The target was calmodulin-like protein 5.

Target sequence: MAEQLSEEQVAEFKMAFDSVDKNRDGVVNMEELGAVMRALDQAPSEAMLKEFISQMDTDGDSAINFQEFLVAMAKMKALGGKGHLREAFRAFDLDGNGRISVDELKQATAKLGVTLSLEELDVMIREADVDQDGQVDYEEFLHILAQK

Starting minibinder sequence: SPNPNLTLEEQAKELFYEIDRFPAGDGRDKAEKIEEILEELEKRKELSERARRMVRKMKEVAKAIKEAKLEEYPPKLFLLKLMKRRLERLLAQ

The predicted pose of the binder on its target:
């Protein structure tokens, strides 16, 4: 499952949030949110910051409080954790057999709005398939994501 | 038109370097840069038709990443890296 924030992480985030919340009203705006996240070694785009604010901003003033910030940081940590990668793998592994087939990759690419021929998908799977069974398992999925 | 100071191989190396350094968190700026490189690469006369088609499809994935929510990134990044691997092989032929 997704990782939970530790007490040390919450304290670190509180310090960063408070350092930016200069008028001490308990909220930060989009510019301040960007500064907090960059201080925590995140690299958010402007579009990402707007998405966070729109998802969390219940009163429409384009500001978020610390509780809302914690939810956003937990989501970002889950996206970078190994537990989240298993969830991403499960998005491809529709029948739950622990492998990604050509048919599953085709369905996933269709959901992304990307058109690939079956020939292209088959070649891509075979090039990623270390054990040559025509499918990609979780270890191969991780290897591909970790390529440098 | 292509940058006359870069060969196809140098431009492809830049593309692969950017894809390999895609951040774990928010990668919209990186996806934009990758899309720009792919647009220039698509113009290269040296590309085979298969490589050109792959470059076009990689552009579609990069655009999808730019428009995606954070939780949607890993599946798209996985696809982009598979396509990078395929493009590497096509260019080596």
């Amino acid at each position: 499952m997704a990782e939970q924030l530790s007490e040390e992480q919450v304290a670190e985030f509180k310090m960063a949030f408070d350092s930016v919340d200069k008028n001490r009203d308990g909220v930060v705006n989009m510019e301040e949110l960007g500064a907090v996240m960059r201080a925590l070694d995140q690299a958010p785009s402007e579009a990402m910051l707007k998405e966070f604010i729109s998802q969390m901003d219940t009163d429409g003033d384009s500001a978020i409080n610390f509780q809302e910030f914690l939810v956003a940081m937990a989501k970002m940590k889950a996206l970078g954790g190994k537990g989240h990668l298993r969830e991403a793998f499960r998005a491809f592994d529709l029948d739950g057999n622990g492998r990604i087939s050509v048919d599953e990759l085709k369905q996933a690419t269709a959901k992304l709005g990307v058109t690939l021929s079956l020939e292209e998908l088959d070649v891509m799977i075979r090039e990623a398939d270390v054990d040559q069974d025509g499918q990609v398992d979780y270890e191969e999925f991780l290897h591909i994501l970790a390529q440098k | 038109s292509p940058n006359p100071n870069l060969t196809l191989e140098e431009q492809a190396k830049e593309l692969f370097y950017e894809i390999d350094r895609f951040p774990a968190g928010d990668g919209r700026d990186k996806a934009e840069k990758i899309e720009e490189i792919l647009e220039e690469l698509e113009k290269r006369k040296e590309l085979s038709e298969r490589a050109r088609r792959m470059v076009r499809k990689m552009k579609e994935v990069a655009k999808a990443i730019k428009e995606a929510k954070l939780e949607e990134y890993p599946p798209k990044l996985f696809l982009l890296k598979l396509m990078k691997r395929r493009l590497e092989r096509l260019l080596a032929q």

Nothing here was measured; every structure and outcome came from computational prediction.

## Design 1: Arg28

Changing the binder's arginine 28 to methionine, in helix 2, left the design level with the starting sequence by the score. Arg28 had formed a salt bridge with the target's Glu51, whereas methionine rested against its Ser45 and Ala47. Trading a charge pair for packing brought no advantage, so the start remained the parent sequence.

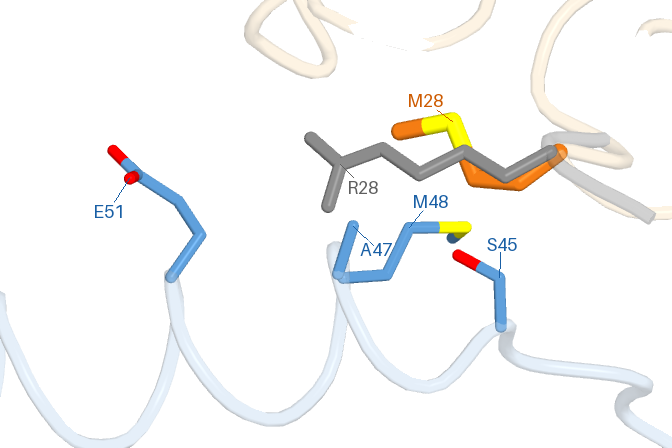
Arginine 28 to methionine, with the old side chain in gray, the new one in orange, and target Ser45, Ala47, Met48 and Glu51 in blue. The close-ups each come from a single predicted structure, whose polar contacts are dashed; the discussion ignores those that don't recur across predictions.

## Design 2: Ala68

Alanine 68 to leucine, in a binder loop, made no appreciable difference and was not kept. Neither residue stayed in contact with the target, so the larger hydrophobic side chain presumably had nothing there to bury itself against.

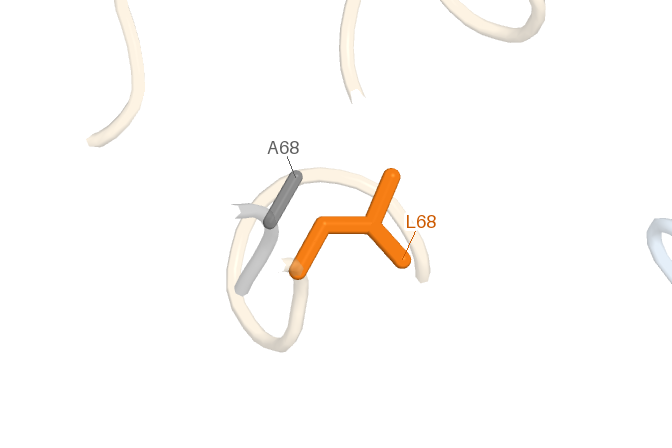
Alanine 68 to leucine, with no target residue near enough to show.

## Design 3: Asp26

Another loop change, aspartate 26 to proline, also scored on a par with the parent sequence and was dropped. Aspartate had lain against the target's Pro44 and Met48 and hydrogen-bonded to its Ser45 backbone. Proline only grazed target Glu51, and the binder's Lys81 lost its hydrogen bond to the backbone of target Gln147. These contacts appeared to be dispensable.

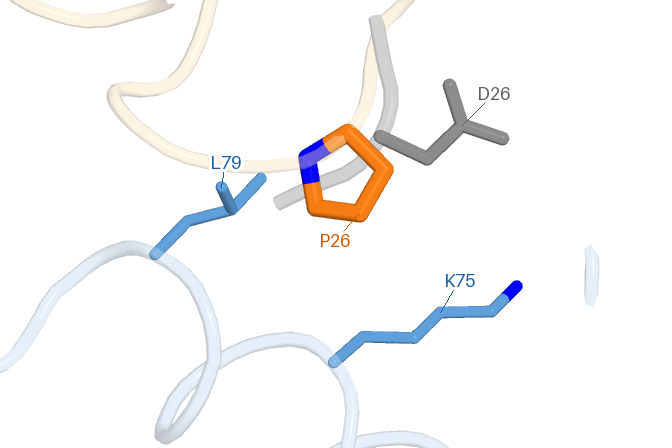
Aspartate 26 to proline, with the old binder superimposed on the new pose, beside target Lys75 and Leu79.

## Design 4: Lys81

Lysine 81 to methionine, in the binder's helix 4, was inferior by the score and was rejected. Lysine had packed against the target's Ile144 and Leu145 while hydrogen-bonding to the backbone of Leu145 and Gln147. A methionine side chain cannot donate such bonds, which may have mattered in this parent sequence. The variant could not be placed reliably on the target, however, so its contacts offered no explanation.

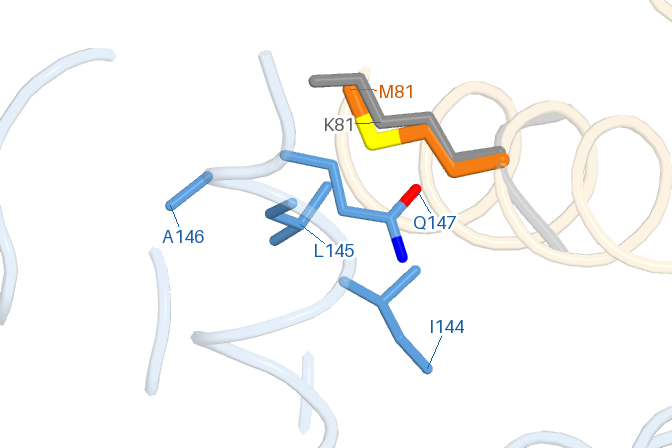
Lysine 81 to methionine, with the variant superimposed on the earlier pose, beside target Ile144, Leu145, Ala146 and Gln147.

## Design 5: Arg86

The score hardly moved when arginine 86, also in helix 4, was changed to serine, and the parent sequence stood. Arginine had paired its charge with the target's Glu127 and leaned on its Val123 and Met124; the short serine only brushed the hydrophobic pair. Elsewhere, binder Lys57 gained a salt bridge to target Glu120 and binder Arg85 settled against target Ile144, which may have offset the loss.

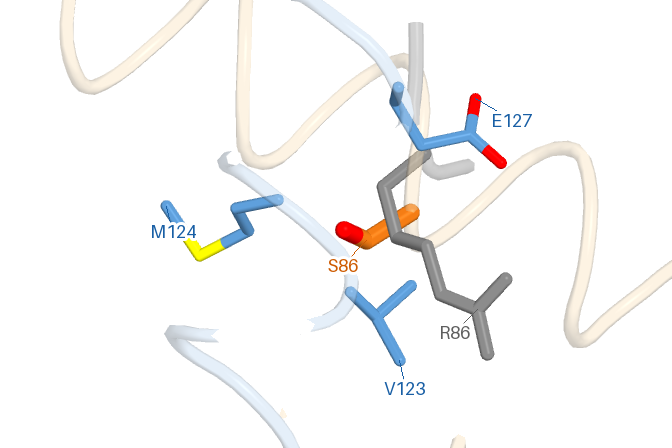
Arginine 86 to serine, near target Val123, Met124 and Glu127.

## Design 6: Lys76

Lysine 76 to arginine, in helix 4, was superior by the score, and this design became the parent sequence. Both side chains lay against the target's Leu112, and the only other difference was that binder Phe78 lost contact with target Leu145. Arginine keeps the positive charge and ends in a broad, flat group that might cover a leucine better, but the contacts themselves did not account for the gain.

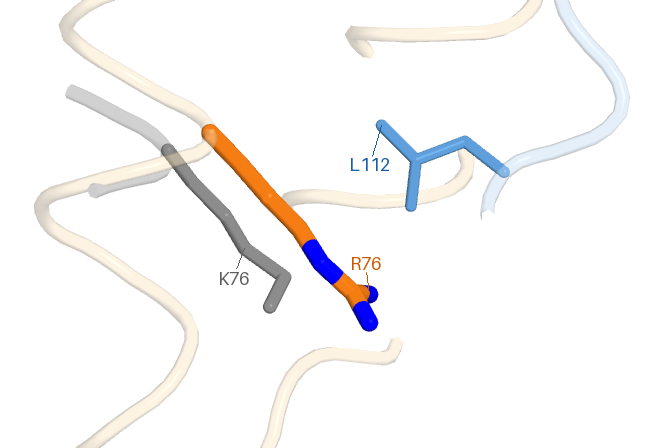
Lysine 76 to arginine, next to target Leu112.

## Design 7: Leu79

With leucine 79 changed to isoleucine, a turn further along helix 4, the design was far superior by the score and was carried forward. Leucine had packed against the target's Thr109. Isoleucine kept that contact and also reached the target's Phe92 and Ala108.

The two side chains are the same size and similarly hydrophobic, but isoleucine branches closer to the backbone. The likely explanation was therefore shape, with the same bulk redistributed to fit a largely nonpolar patch more closely.

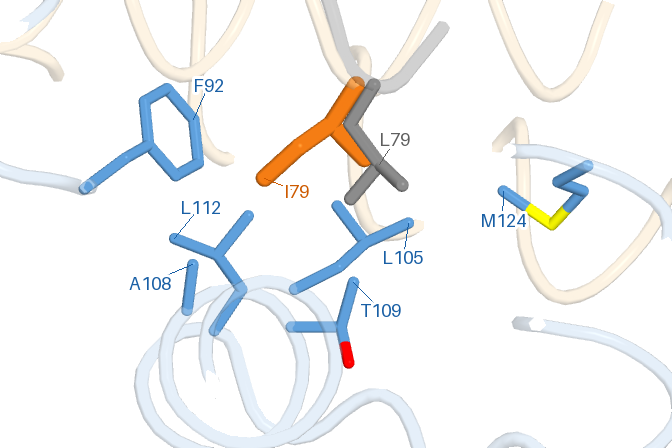
Leucine 79 to isoleucine, among target Phe92, Leu105, Ala108, Thr109, Leu112 and Met124.

## Design 8: Ala24

Alanine 24 to tryptophan, in a binder loop, roughly tied with the new parent sequence and was set aside. Alanine had made glancing contact with the target's Leu85 and Leu145, and tryptophan merely skimmed its Gly80. Binder Phe78 regained its contact with target Leu145, but the large indole ring apparently found no pocket to fill.

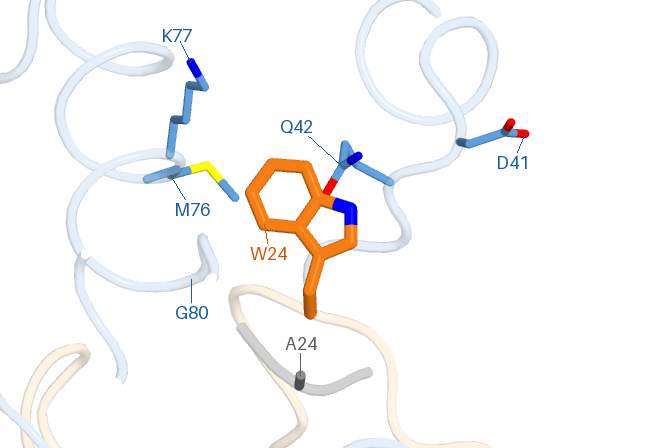
Alanine 24 to tryptophan, with the old binder overlaid on the new pose, near target Asp41, Gln42, Met76, Lys77 and Gly80.

## Design 9: Arg89

Near the end of helix 4, arginine 89 to tyrosine was neither superior nor inferior by the score, so arginine stayed. It had packed against the target's Glu127 and formed a salt bridge with it, while tyrosine made no lasting contact. That bridge seemed to count for little, perhaps because the binder's Arg86 paired with the same glutamate.

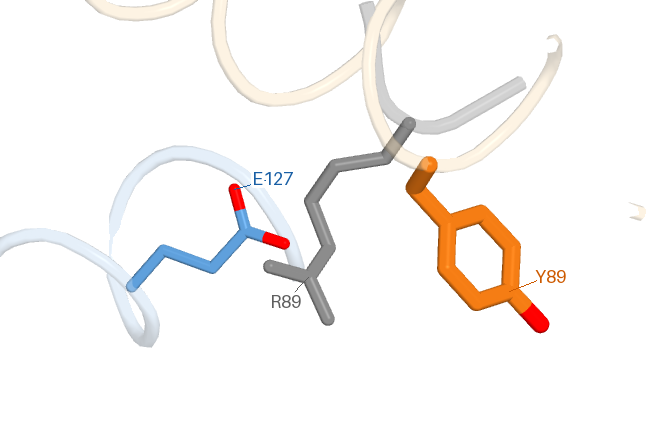
Arginine 89 to tyrosine, shown with target Glu127.

## Design 10: Ala62

Alanine 62 to valine, in helix 3, left the score essentially unchanged and was not adopted. This binder position had no persistent contact with the target before or after, consistent with the extra methyl groups adding nothing to the interface.

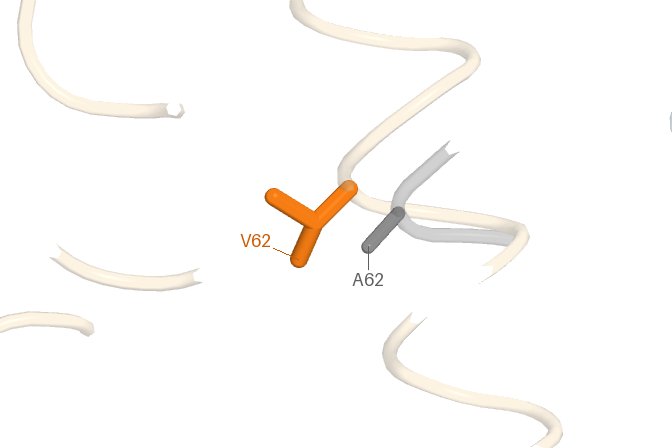
Alanine 62 to valine, with no target residue close enough to be drawn.

## Design 11: Lys57

Changing lysine 57 to asparagine, in helix 3, gave a design that was superior by the score and took over as the parent sequence. Lysine had packed against the target's Val114 and Leu116, hydrogen-bonded to its Thr115 backbone and formed a salt bridge with its Glu120. Asparagine gave up the salt bridge, kept the rest and added a further hydrogen bond to Thr115.

Binder Met54 also came to rest on target Leu116, and binder Met83 on target Val114. A short amide that can both donate and accept hydrogen bonds plausibly suited this target loop better, letting its hydrophobic residues sit closer to the binder.

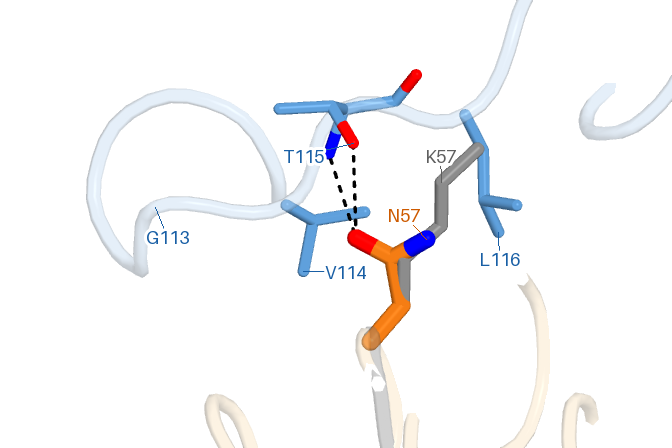
Lysine 57 to asparagine, with the old binder overlaid on the new pose, beside target Gly113, Val114, Thr115 and Leu116.

## Design 12: Met54

Methionine 54 to arginine, a turn earlier in helix 3, proved inferior by the score and was discarded. Methionine's packing against the target's Leu116 gave way to a salt bridge with its Glu120. Although binder Val61 gained contact with target Leu112, binder Asn57 lost its hydrogen bonds to target Thr115 and its contact with Leu116. The new charge pair probably could not make up for disturbing the fit along that loop.

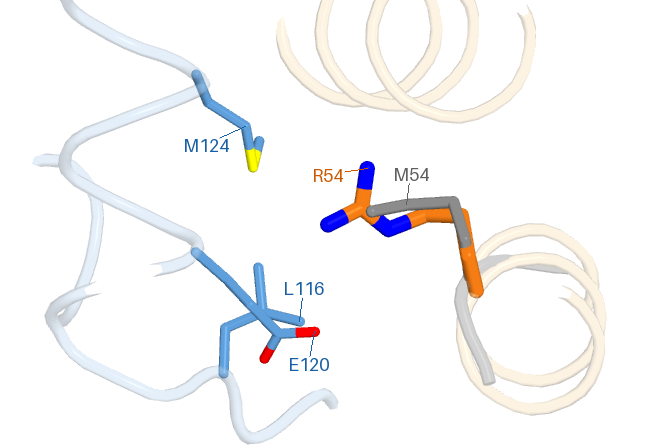
Methionine 54 to arginine, near target Leu116, Glu120 and Met124.

## Design 13: Glu60

The score did not distinguish glutamate 60 to tyrosine, also in helix 3, from the parent sequence, which was retained. Glutamate had lightly touched the target's Leu112 and Gly113, and tyrosine extended that faint contact to Val114. The ring seemed too peripheral to bury much surface.

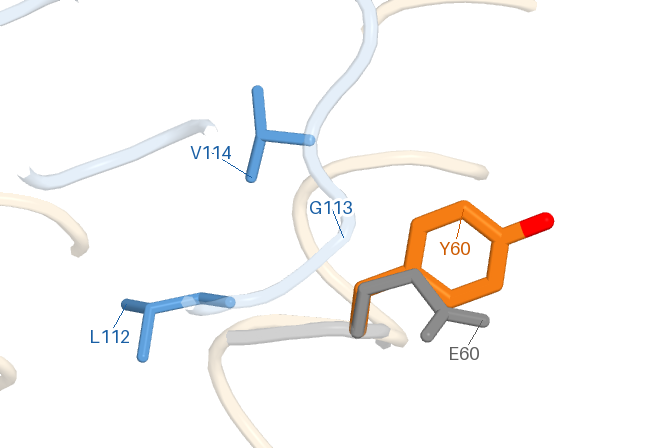
Glutamate 60 to tyrosine, alongside target Leu112, Gly113 and Val114.

## Design 14: Phe22

Phenylalanine 22 to methionine, in a binder loop, came out about even and went no further. Phenylalanine had only just reached the target's Leu145, and methionine had no stable partner on the target. A hydrogen bond appeared between binder Arg85 and target Gln147, without evident benefit.

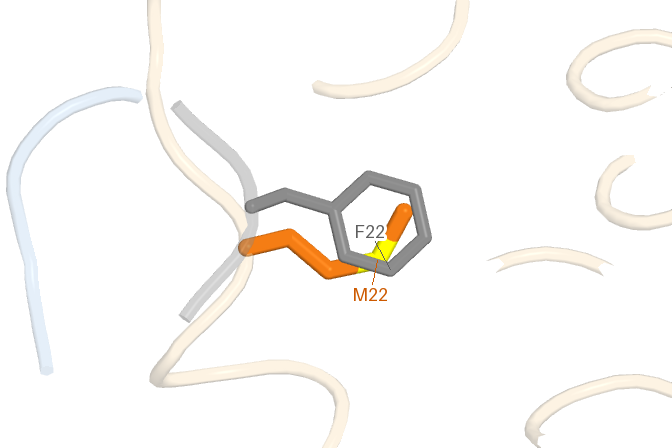
Phenylalanine 22 to methionine, with no target residue near enough to include.

## Design 15: Asp26

Aspartate 26 to asparagine was comparable to the parent sequence by the score and was not taken up. By this stage the binder's Asp26 met the target through a main-chain hydrogen bond with the backbone of Ala43, and asparagine held no regular contact. As with proline earlier, losing the charge and the contact at this loop position seemed to cost little.

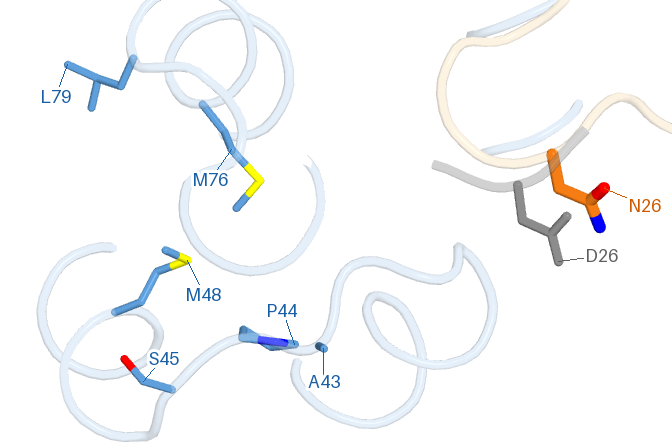
Aspartate 26 to asparagine, with target Ala43, Pro44, Ser45, Met48, Met76 and Leu79.

## Design 16: Lys81

Lysine 81 to methionine, now made in a binder carrying Asn57, Arg76 and Ile79, scored level with the parent sequence, and lysine was kept. Methionine packed against the target's Ile144 and Gln147 but lacked lysine's hydrogen bonds to the backbone of Leu145 and Gln147. Binder Ala24 gained contact with target Leu145, while binder Arg85 let go of target Ile144 and the Glu127 backbone.

The same change had been inferior in design 4. The intervening changes may have secured the pose well enough that it depended less on this lysine.

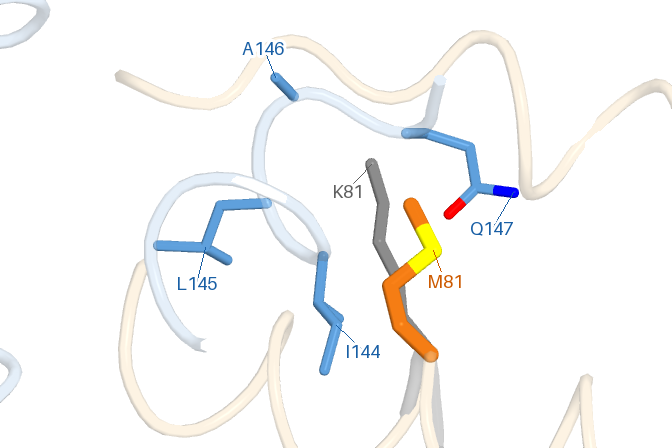
Lysine 81 to methionine, beside target Ile144, Leu145, Ala146 and Gln147.

## Design 17: Leu82

Leucine 82 to tyrosine, in helix 4, was far inferior by the score and was rejected. Leucine had sat among the target's Leu105, Met124 and Ile144. Tyrosine touched these as well as Ile125 and Ala128, but contacts were lost elsewhere: binder Met54 and Met83 parted from target Leu116 and Met124, respectively, and binder Asn57 lost its added hydrogen bond to target Thr115.

The ring was probably too long for this hydrophobic pocket, wedging the partners apart and bringing a hydroxyl into nonpolar surroundings. Touching more of the target locally did not mean a better fit overall.

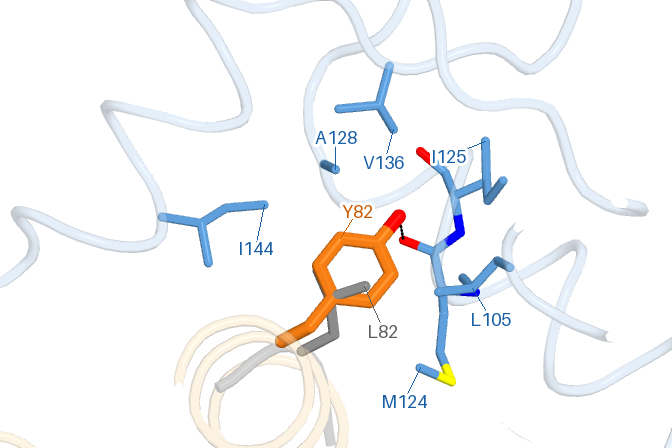
Leucine 82 to tyrosine, among target Leu105, Met124, Ile125, Ala128, Val136 and Ile144.

## The resulting sequence

The best overall was design 11, which combined lysine 76 to arginine, leucine 79 to isoleucine and lysine 57 to asparagine. It was far superior to the start by the score, and its interface was predicted with confidence.

Final sequence: SPNPNLTLEEQAKELFYEIDRFPAGDGRDKAEKIEEILEELEKRKELSERARRMVRNMKEVAKAIKEAKLEEYPPRLFILKLMKRRLERLLAQ

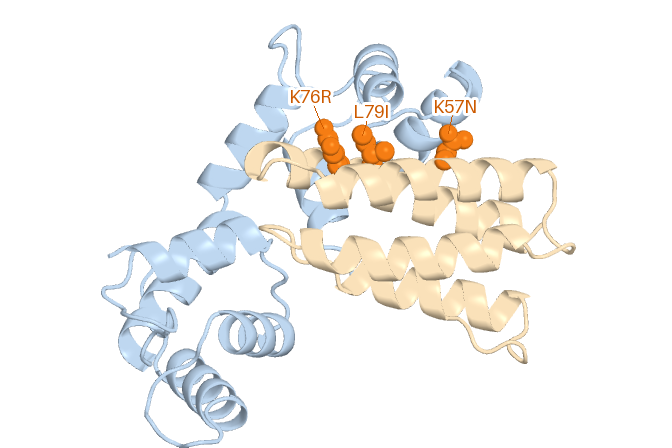
The whole final complex, with the target in pale blue, the binder in pale orange and the side chains that differ from the start as orange spheres.

## What this target wants

The predictions favored a binder that laid a closely fitting hydrophobic face of helix 4 into the target's C-terminal half. Binder Phe78, which was never varied, sat among target Phe92, Ile100, Val136, Phe141 and Ile144, and binder Met83 covered target Val114 and Met124. Between them, position 79 did much better with isoleucine than leucine, and position 82 much better with leucine than tyrosine. At the edges of this face, the predictions preferred arginine at 76 against target Leu112, and lysine was the safer choice at 81, near the target's C-terminal backbone.

On helix 3, they favored a short hydrogen-bonding amide at 57 and a hydrophobic methionine at 54, together engaging the target loop from Val114 to Leu116. Both outscored a long, positively charged residue paired with target Glu120.

The changes to avoid were a bulky polar ring at binder position 82 and an arginine at 54. Larger side chains at 24, 60, 62 and 68 brought no predicted benefit, and the salt bridges from 28, 86 and 89 could each be given up singly with little effect. Overall, the predictions rewarded hydrophobic shape and a close fit to the target loop more than added bulk or charge pairing.